# Nanobody mutations against a release factor glutamine methyltransferase N-terminal domain-containing protein

The target was the release factor glutamine methyltransferase N-terminal domain-containing protein of a Verrucomicrobiota bacterium.

Target sequence: MTMTVLEVLQATTAYFNKRNIENPRLNAEHLLAHVLDQRRIELYLEFERKLSETELAPLRDLVKRRGGSAAGNGRTRRVLEI

Starting nanobody, numbered sequentially along the chain: EVQLVESGGGLVRAGGSLRLSCAASLRSGSIIIILWGWFRQDPGKEREFVAAIMPDGGPQSYPDSVKGRFTISKDNARNAVYLQMNNLKPEDTAVYYCAVIAPGPKSHALSPYWGQGTQVTVSS

The two are predicted to dock like this:
């Protein structure tokens, strides 16, 4: 199953929102832009592009790390476990 | 929900200039526009990216085909974006579309919204 850039961005934003991450959309944008080696604006220019597993695998790890380590923003942190 | 109205298209000779405008009409309540864009399309082809700007003070982006000739700008007070097109060439002839990325009214998921387009024709 493949997801577009926009779908991944929306799903990551929702995850961060559930984890009480500050500025969840901006955080999702920064992580995805980092993984794709693009600027934030470029994510939206190719929003229908489907992401490969090579791109998604590192993103999943970073998303879990950020959502786990920043939950509660100062009291509870999680180290991503493999 | 976002409604977009483009204007400023027309016929111009090569080397000339045009300025396109796009005004967003928002339903009651506040909707955050994430990105403004201009795209263009010839019949039978896919839409081509032309210019984009993020309203939060982020960067602008242009493809090489128009870089240095086209400039996108925004007017937050008017919920509008503009495309200044200079040194126009016959290959710039197309229907130009304004687009935004913004939350949808029901799910709040981000969606693209498109204007109906404005024709630009550049004659030799």
């Amino acid at each position: 199953m493949t997801m577009t850039v926009l779908e991944v961005l929306q799903a990551t934003t929702a995850y961060f929102n559930k984890r009480n991450i500050e500025n969840p959309r901006l955080n999702a944008e920064h992580l995805l832009a980092h993984v794709l080696d693009q600027r934030r604006i470029e994510l939206y220019l190719e929003f229908e592009r489907k992401l490969s597993e090579t791109e998604l695998a590192p993103l999943r790890d970073l998303v879990k790390r950020r959502g786990g380590s920043a939950a509660g923003n100062g009291r509870t942190r999680r180290v991503l476990e493999i | 929900e976002v409604q977009l109205v483009e204007s400023g298209g027309g016929l111009v000779r090569a080397g000339g200039s045009l300025r396109l405008s796009c005004a967003a009409s928002l339903r009651s309540g506040s909707i955050i526009i994430i990105l403004w864009g201009w795209f263009r399309q010839d019949p039978g082809k896919e839409r081509e990216f032309v210019a984009a700007i993020m309203p939060d003070g982020g960067p602008q982006s242009y493809p090489d085909s128009v870089k240095g000739r086209f400039t996108i700008s925004k007017d937050n007070a008017r919920n509008a974006v503009y495309l200044q097109m200079n040194n126009l060439k016959p290959e710039d002839t197309a229907v130009y579309y304004c687009a935004v990325i913004a939350p949808g009214p029901k799910s709040h998921a981000l969606s693209p919204y498109w204007g109906q387009g404005t024709q630009v024709t550049v004659s030799s």

All structures and binding effects are computed estimates, and none has been tested experimentally.

## Mutant 1

Changing the nanobody's isoleucine 34 to threonine (CDR1), isoleucine 53 to tyrosine (CDR2) and leucine 110 to tyrosine (CDR3) was predicted to impair binding. Neither sequence could be placed reliably on the target, so contacts offered no explanation. The starting sequence remained the parent.

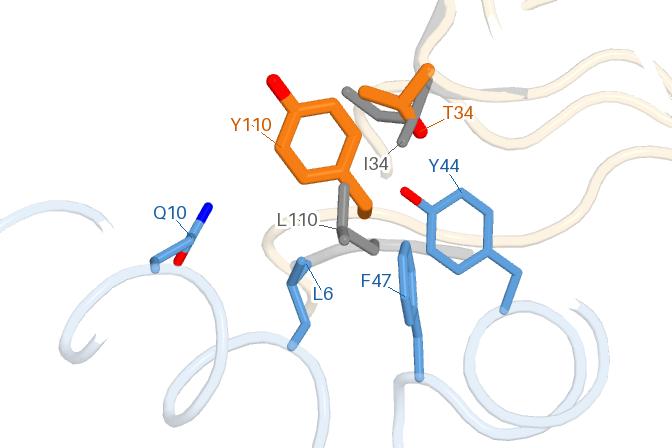
Leucine 110 to tyrosine and isoleucine 34 to threonine near target Leu6, Gln10, Tyr44 and Phe47, with the parent overlaid on the new pose (old side chains gray, new orange, target blue). These views use one predicted model apiece and draw its polar contacts as dashes; the discussion ignores those that don't recur across predictions.

## Mutant 2

Isoleucine 32 to valine, in CDR1, left computed binding about the same. The binding mode stayed uncertain with the shorter side chain, and Ile32 was retained.

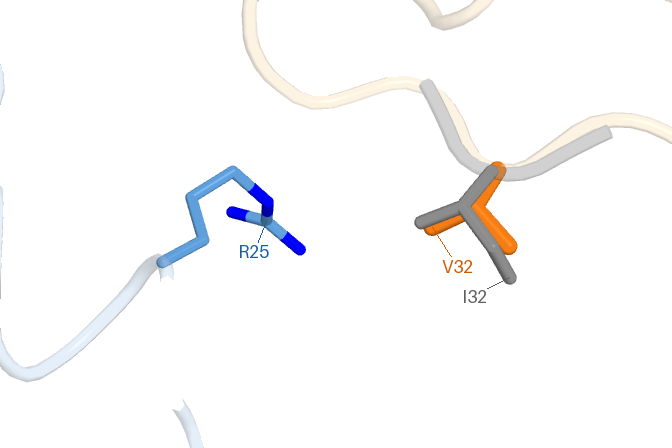
Isoleucine 32 to valine, with target Arg25.

## Mutant 3

Proline 112 to leucine, in CDR3, was predicted to be harmless. Leucine rested against target Phe47, whereas the parent had no dependable pose. The contact brought no clear advantage, and proline stayed.

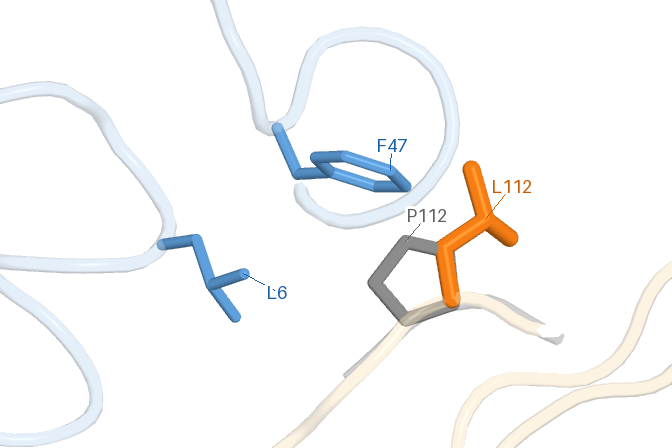
Proline 112 to leucine, with target Leu6 and Phe47.

## Mutant 4

Leucine 35 to phenylalanine, in CDR1, was expected to enhance affinity. A defined pose replaced the uncertain one, with the ring against Tyr44 and Leu45 on a target helix. A broad aromatic face probably covered this hydrophobic patch better than leucine. The mutant became the parent sequence.

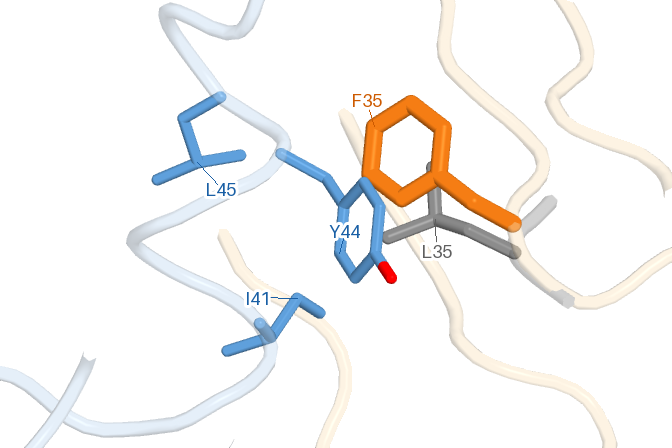
Leucine 35 to phenylalanine, with target Ile41, Tyr44 and Leu45.

## Mutant 5

With glycine 104 to aspartate, in CDR3, computed binding went up. Neither residue touched the target consistently, but nanobody Ala109 gained contact with target Gln10. The effect may have been indirect, since replacing glycine restricts a loop's flexibility. Asp104 was carried forward.

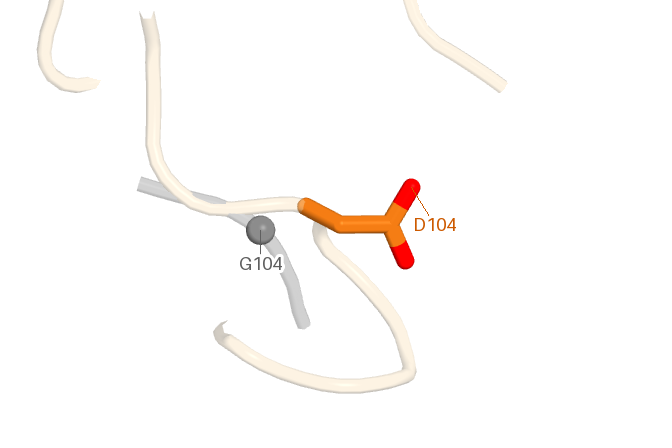
Glycine 104 to aspartate, with no target residue near enough to draw.

## Mutant 6

Together, phenylalanine 35 to asparagine, alanine 109 to tyrosine and proline 112 to glutamate were predicted to impair binding severely. In the parent, Phe35 met target Ile41, Tyr44 and Leu45, Ala109 met Gln10, and Pro112 met Leu6 and Phe47. The mutant had no reliable pose and was discarded. Polar groups at 35 and 112 plausibly suited these hydrophobic surfaces poorly, although no mutation was isolated.

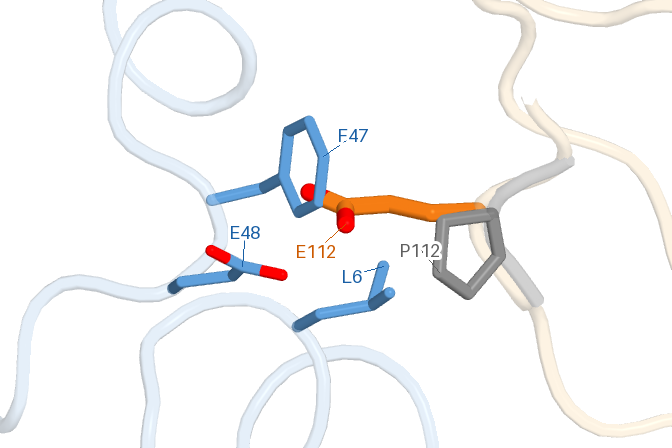
Proline 112 to glutamate, overlaid on the parent pose, with target Leu6, Phe47 and Glu48.

## Mutant 7

Alanine 109 to arginine, in CDR3, was expected to leave affinity essentially unchanged. Alanine had lain against target Gln10, while arginine only grazed Glu7 and Gln10, forming no salt bridge. The position appeared tolerant, and alanine was kept.

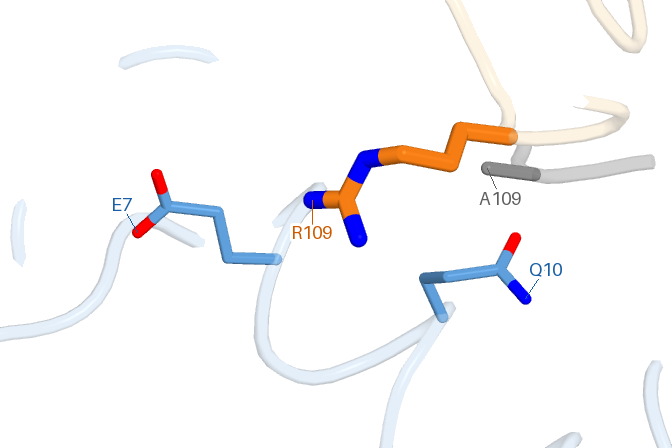
Alanine 109 to arginine, with target Glu7 and Gln10.

## Mutant 8

Proline 112 to lysine was predicted to be harmful. Lysine kept the contact with target Phe47 but lost Leu6. Nanobody Ile101, Ala109 and Trp114 also separated from target Leu6, Gln10 and Phe47, respectively. A flexible, charged residue probably supported this part of CDR3 less well than a nonpolar one, and the parent was unchanged.

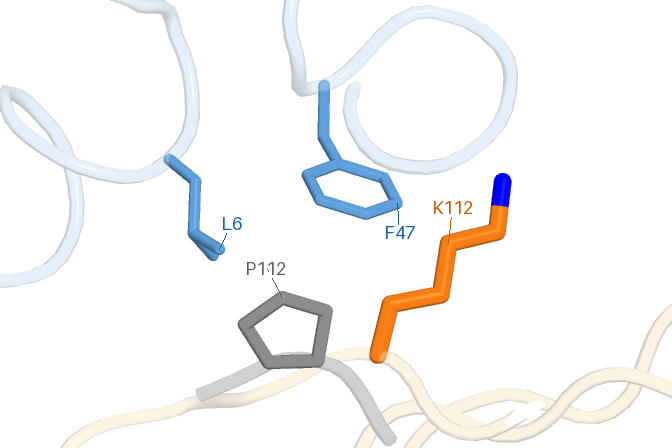
Proline 112 to lysine, with target Leu6 and Phe47.

## Mutant 9

A mutant combining phenylalanine 35 to leucine, methionine 54 to leucine (CDR2) and alanine 109 to arginine was expected to be a much weaker binder. The pose became uncertain, including the site where Met54 had lain against target Arg40, Ile41 and Tyr44. Arg109 alone had been neutral, and Leu35 reversed an earlier gain, making the lost ring a likely contributor. The role of Leu54 was unresolved, and none was adopted.

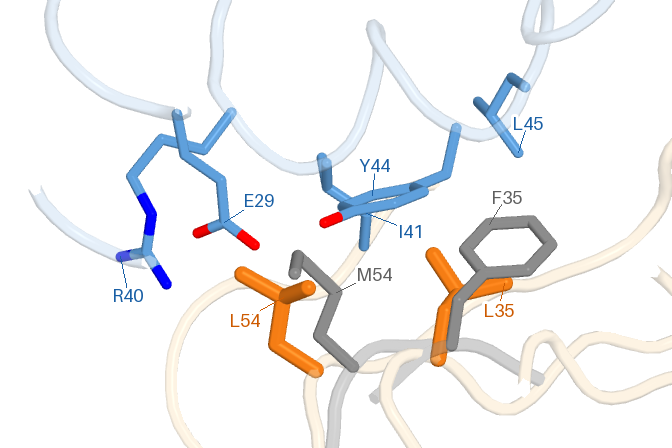
Methionine 54 to leucine and phenylalanine 35 to leucine, with target Arg40, Ile41, Tyr44 and Leu45.

## Mutant 10

In CDR3, proline 103 to methionine, proline 105 to arginine and histidine 108 to leucine were jointly predicted to improve binding greatly. Met103 reached target Arg25, where proline had made no lasting contact. Leu108 settled against target Thr13 and Asn17, whereas histidine had only brushed Gln10. Position 105 still made no consistent contact.

Nanobody Leu110 shifted from target Arg25 to Leu9, and Ala109 left Gln10. The new nonpolar side chains may have helped by covering the carbon-rich parts of polar target residues, though their separate shares were unknown. All three mutations entered the parent sequence.

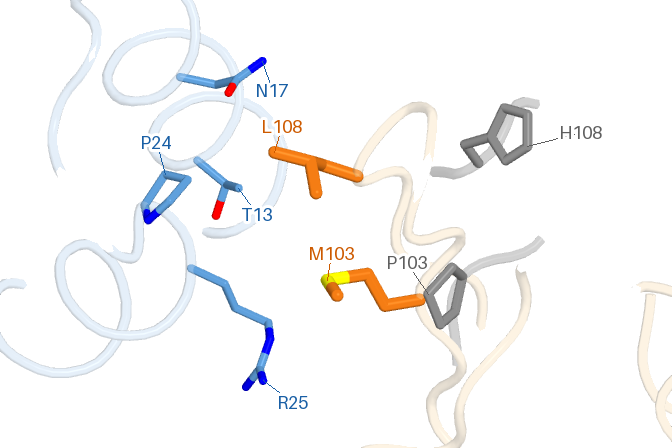
Histidine 108 to leucine and proline 103 to methionine, with the parent overlaid on the new pose, beside target Thr13, Asn17, Pro24 and Arg25.

## Mutant 11

Computed binding went down sharply with isoleucine 101 to leucine, in CDR3. Leucine preserved contact with target Leu6 and Tyr44 but not Phe47. Nanobody Ile34 also lost target Tyr44, and Ser61 lost Ile41. Because these side chains are isomers, the site seemed to depend on shape as well as hydrophobicity. Ile101 was retained.

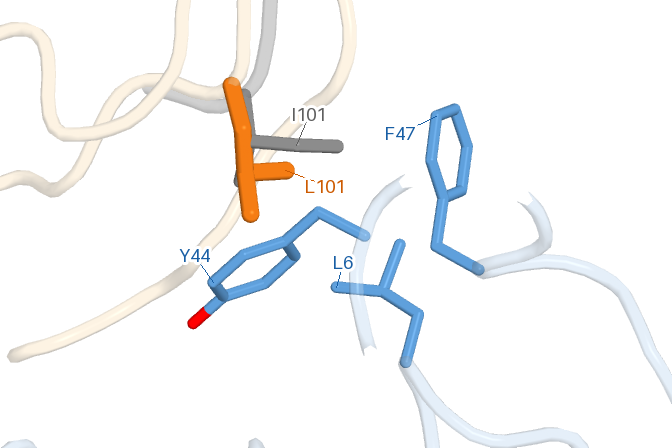
Isoleucine 101 to leucine, with target Leu6, Tyr44 and Phe47.

## Mutant 12

Leucine 110 to threonine was expected to reduce affinity greatly. The backbone hydrogen bond to target Gln10 survived, and threonine added hydrogen bonds to Gln10 and Arg25 while leaning on the latter. However, it gave up target Leu6 and Leu9, and nanobody Ile34, Phe35 and Met54 lost Tyr44, Ile41 and Arg40, respectively. Polar bonds apparently could not replace the hydrophobic fit, so leucine stayed.

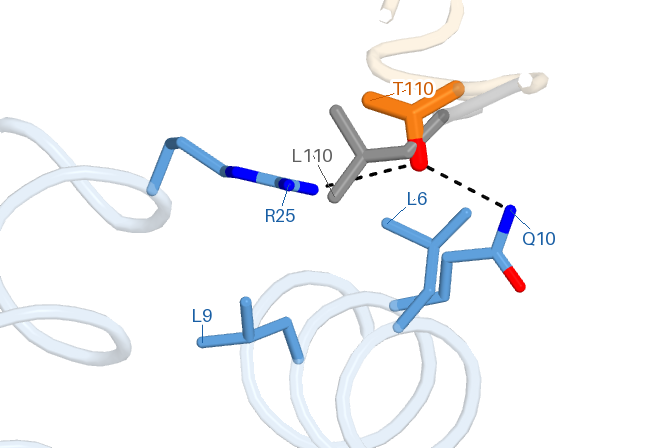
Leucine 110 to threonine, with target Leu6, Leu9, Gln10 and Arg25.

## Mutant 13

Isoleucine 34 to aspartate, alanine 52 to leucine (CDR2) and leucine 110 to arginine were predicted to be very harmful in combination. Ile34 had contacted target Arg25 and Tyr44, Ala52 had contacted Ile41, and Leu110 had covered Leu6 and Leu9. No credible pose remained, and the mutant was dropped. Burying charges at 34 and 110, or crowding at 52, could each have contributed.

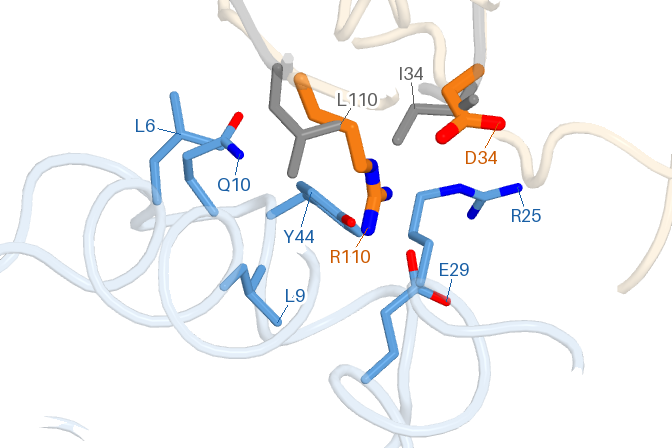
Leucine 110 to arginine and isoleucine 34 to aspartate, overlaid on the parent pose, with target Leu6, Leu9, Arg25 and Tyr44.

## Mutant 14

Phenylalanine 35 to tyrosine, methionine 54 to leucine and proline 112 to methionine gave what was expected to be a far weaker binder. Tyr35 held target Tyr44 but lost Ile41 and Leu45, and Met112 held Phe47 but lost Leu6. Leu54 kept methionine's partners. The contacts pointed toward positions 35 and 112 without separating them, and the parent stood.

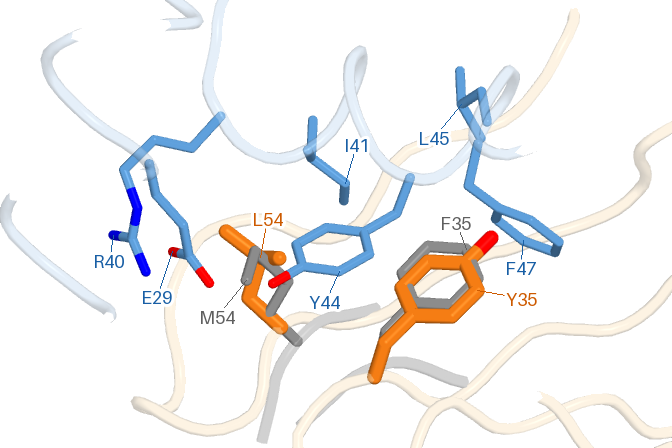
Phenylalanine 35 to tyrosine and methionine 54 to leucine, with target Arg40, Ile41, Tyr44 and Leu45.

## Mutant 15

Aspartate 56 to tryptophan, in CDR2, was predicted to impair binding strongly. The salt bridge to target Arg40 gave way to packing against that residue and a hydrogen bond to Glu29. Nanobody Phe39 and Trp114 gained target Phe47 and Glu48, respectively, but Phe35 and Ala52 lost Ile41, and Met54 lost Arg40. Removing the charge pair and adding bulk probably shifted the interface. Asp56 was kept.

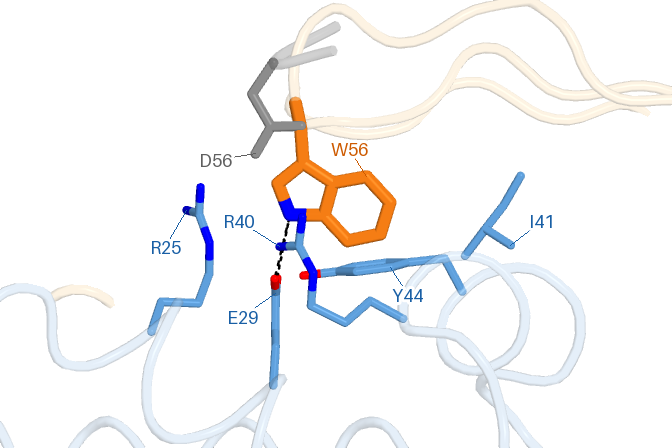
Aspartate 56 to tryptophan, with target Glu29, Arg40 and Ile41.

## Mutant 16

Leucine 108 to glycine was expected to reduce affinity. Without a side chain, the position lost target Thr13 and Asn17 and only skimmed Gln10. This suggested that Leu108 contributed by covering the helix surface, and it was retained.

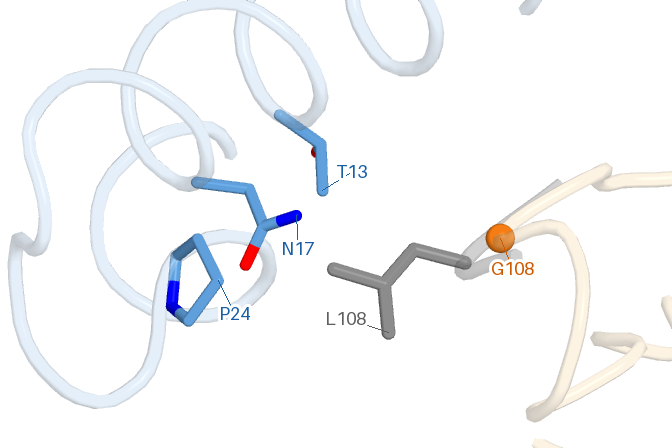
Leucine 108 to glycine, with target Thr13, Asn17 and Pro24.

## Mutant 17

Glycine 57 to serine, in CDR2, made little difference to computed binding. Neither residue maintained contact with the target, and the parent sequence was kept.

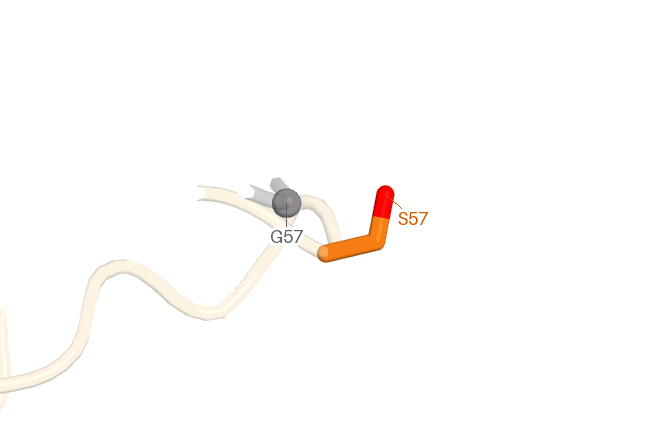
Glycine 57 to serine, with no target residue near enough to draw.

## Final design

Mutant 10 was the best overall, carrying Phe35, Met103, Asp104, Arg105 and Leu108. It had a confidently modeled interface and was predicted to bind far better than the starting nanobody.

Final sequence: EVQLVESGGGLVRAGGSLRLSCAASLRSGSIIIIFWGWFRQDPGKEREFVAAIMPDGGPQSYPDSVKGRFTISKDNARNAVYLQMNNLKPEDTAVYYCAVIAMDRKSLALSPYWGQGTQVTVSS

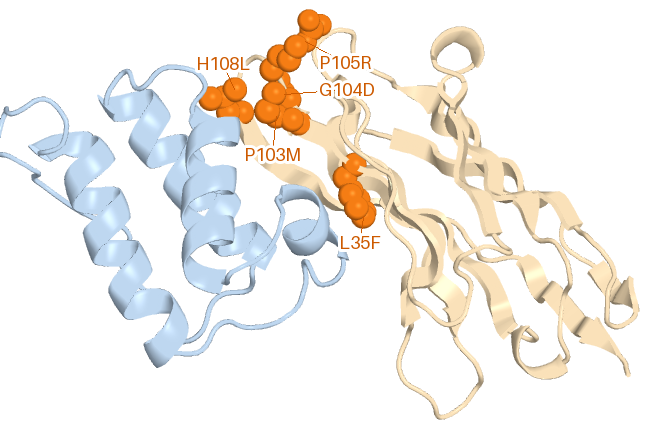
The final complex, with the target pale blue, the nanobody pale orange and side chains differing from the start as orange spheres.

## What the predictions favored

The predictions favored closely fitted nonpolar side chains over the target's hydrophobic surface. Nanobody Phe35 covered target Ile41, Tyr44 and Leu45, supported by Ile34, Ala52, Met54, Ser61 and framework Phe49. Target Leu6 and Phe47 suited a β-branched isoleucine at 101 and a compact proline at 112, with framework Trp114 also against Phe47.

Nanobody position 110 called for a hydrophobic side chain on target Leu6 and Leu9, alongside its backbone hydrogen bond to Gln10. Leu108 extended the interface to target Thr13 and Asn17, and Met103 to Arg25. A small acidic residue at 56 complemented target Arg40, while Asp104 appeared to help indirectly.

The predictions argued against polar or charged replacements at the hydrophobic sites, altered branching at 101, removal of the side chain at 108, and trading the salt bridge at 56 for bulk.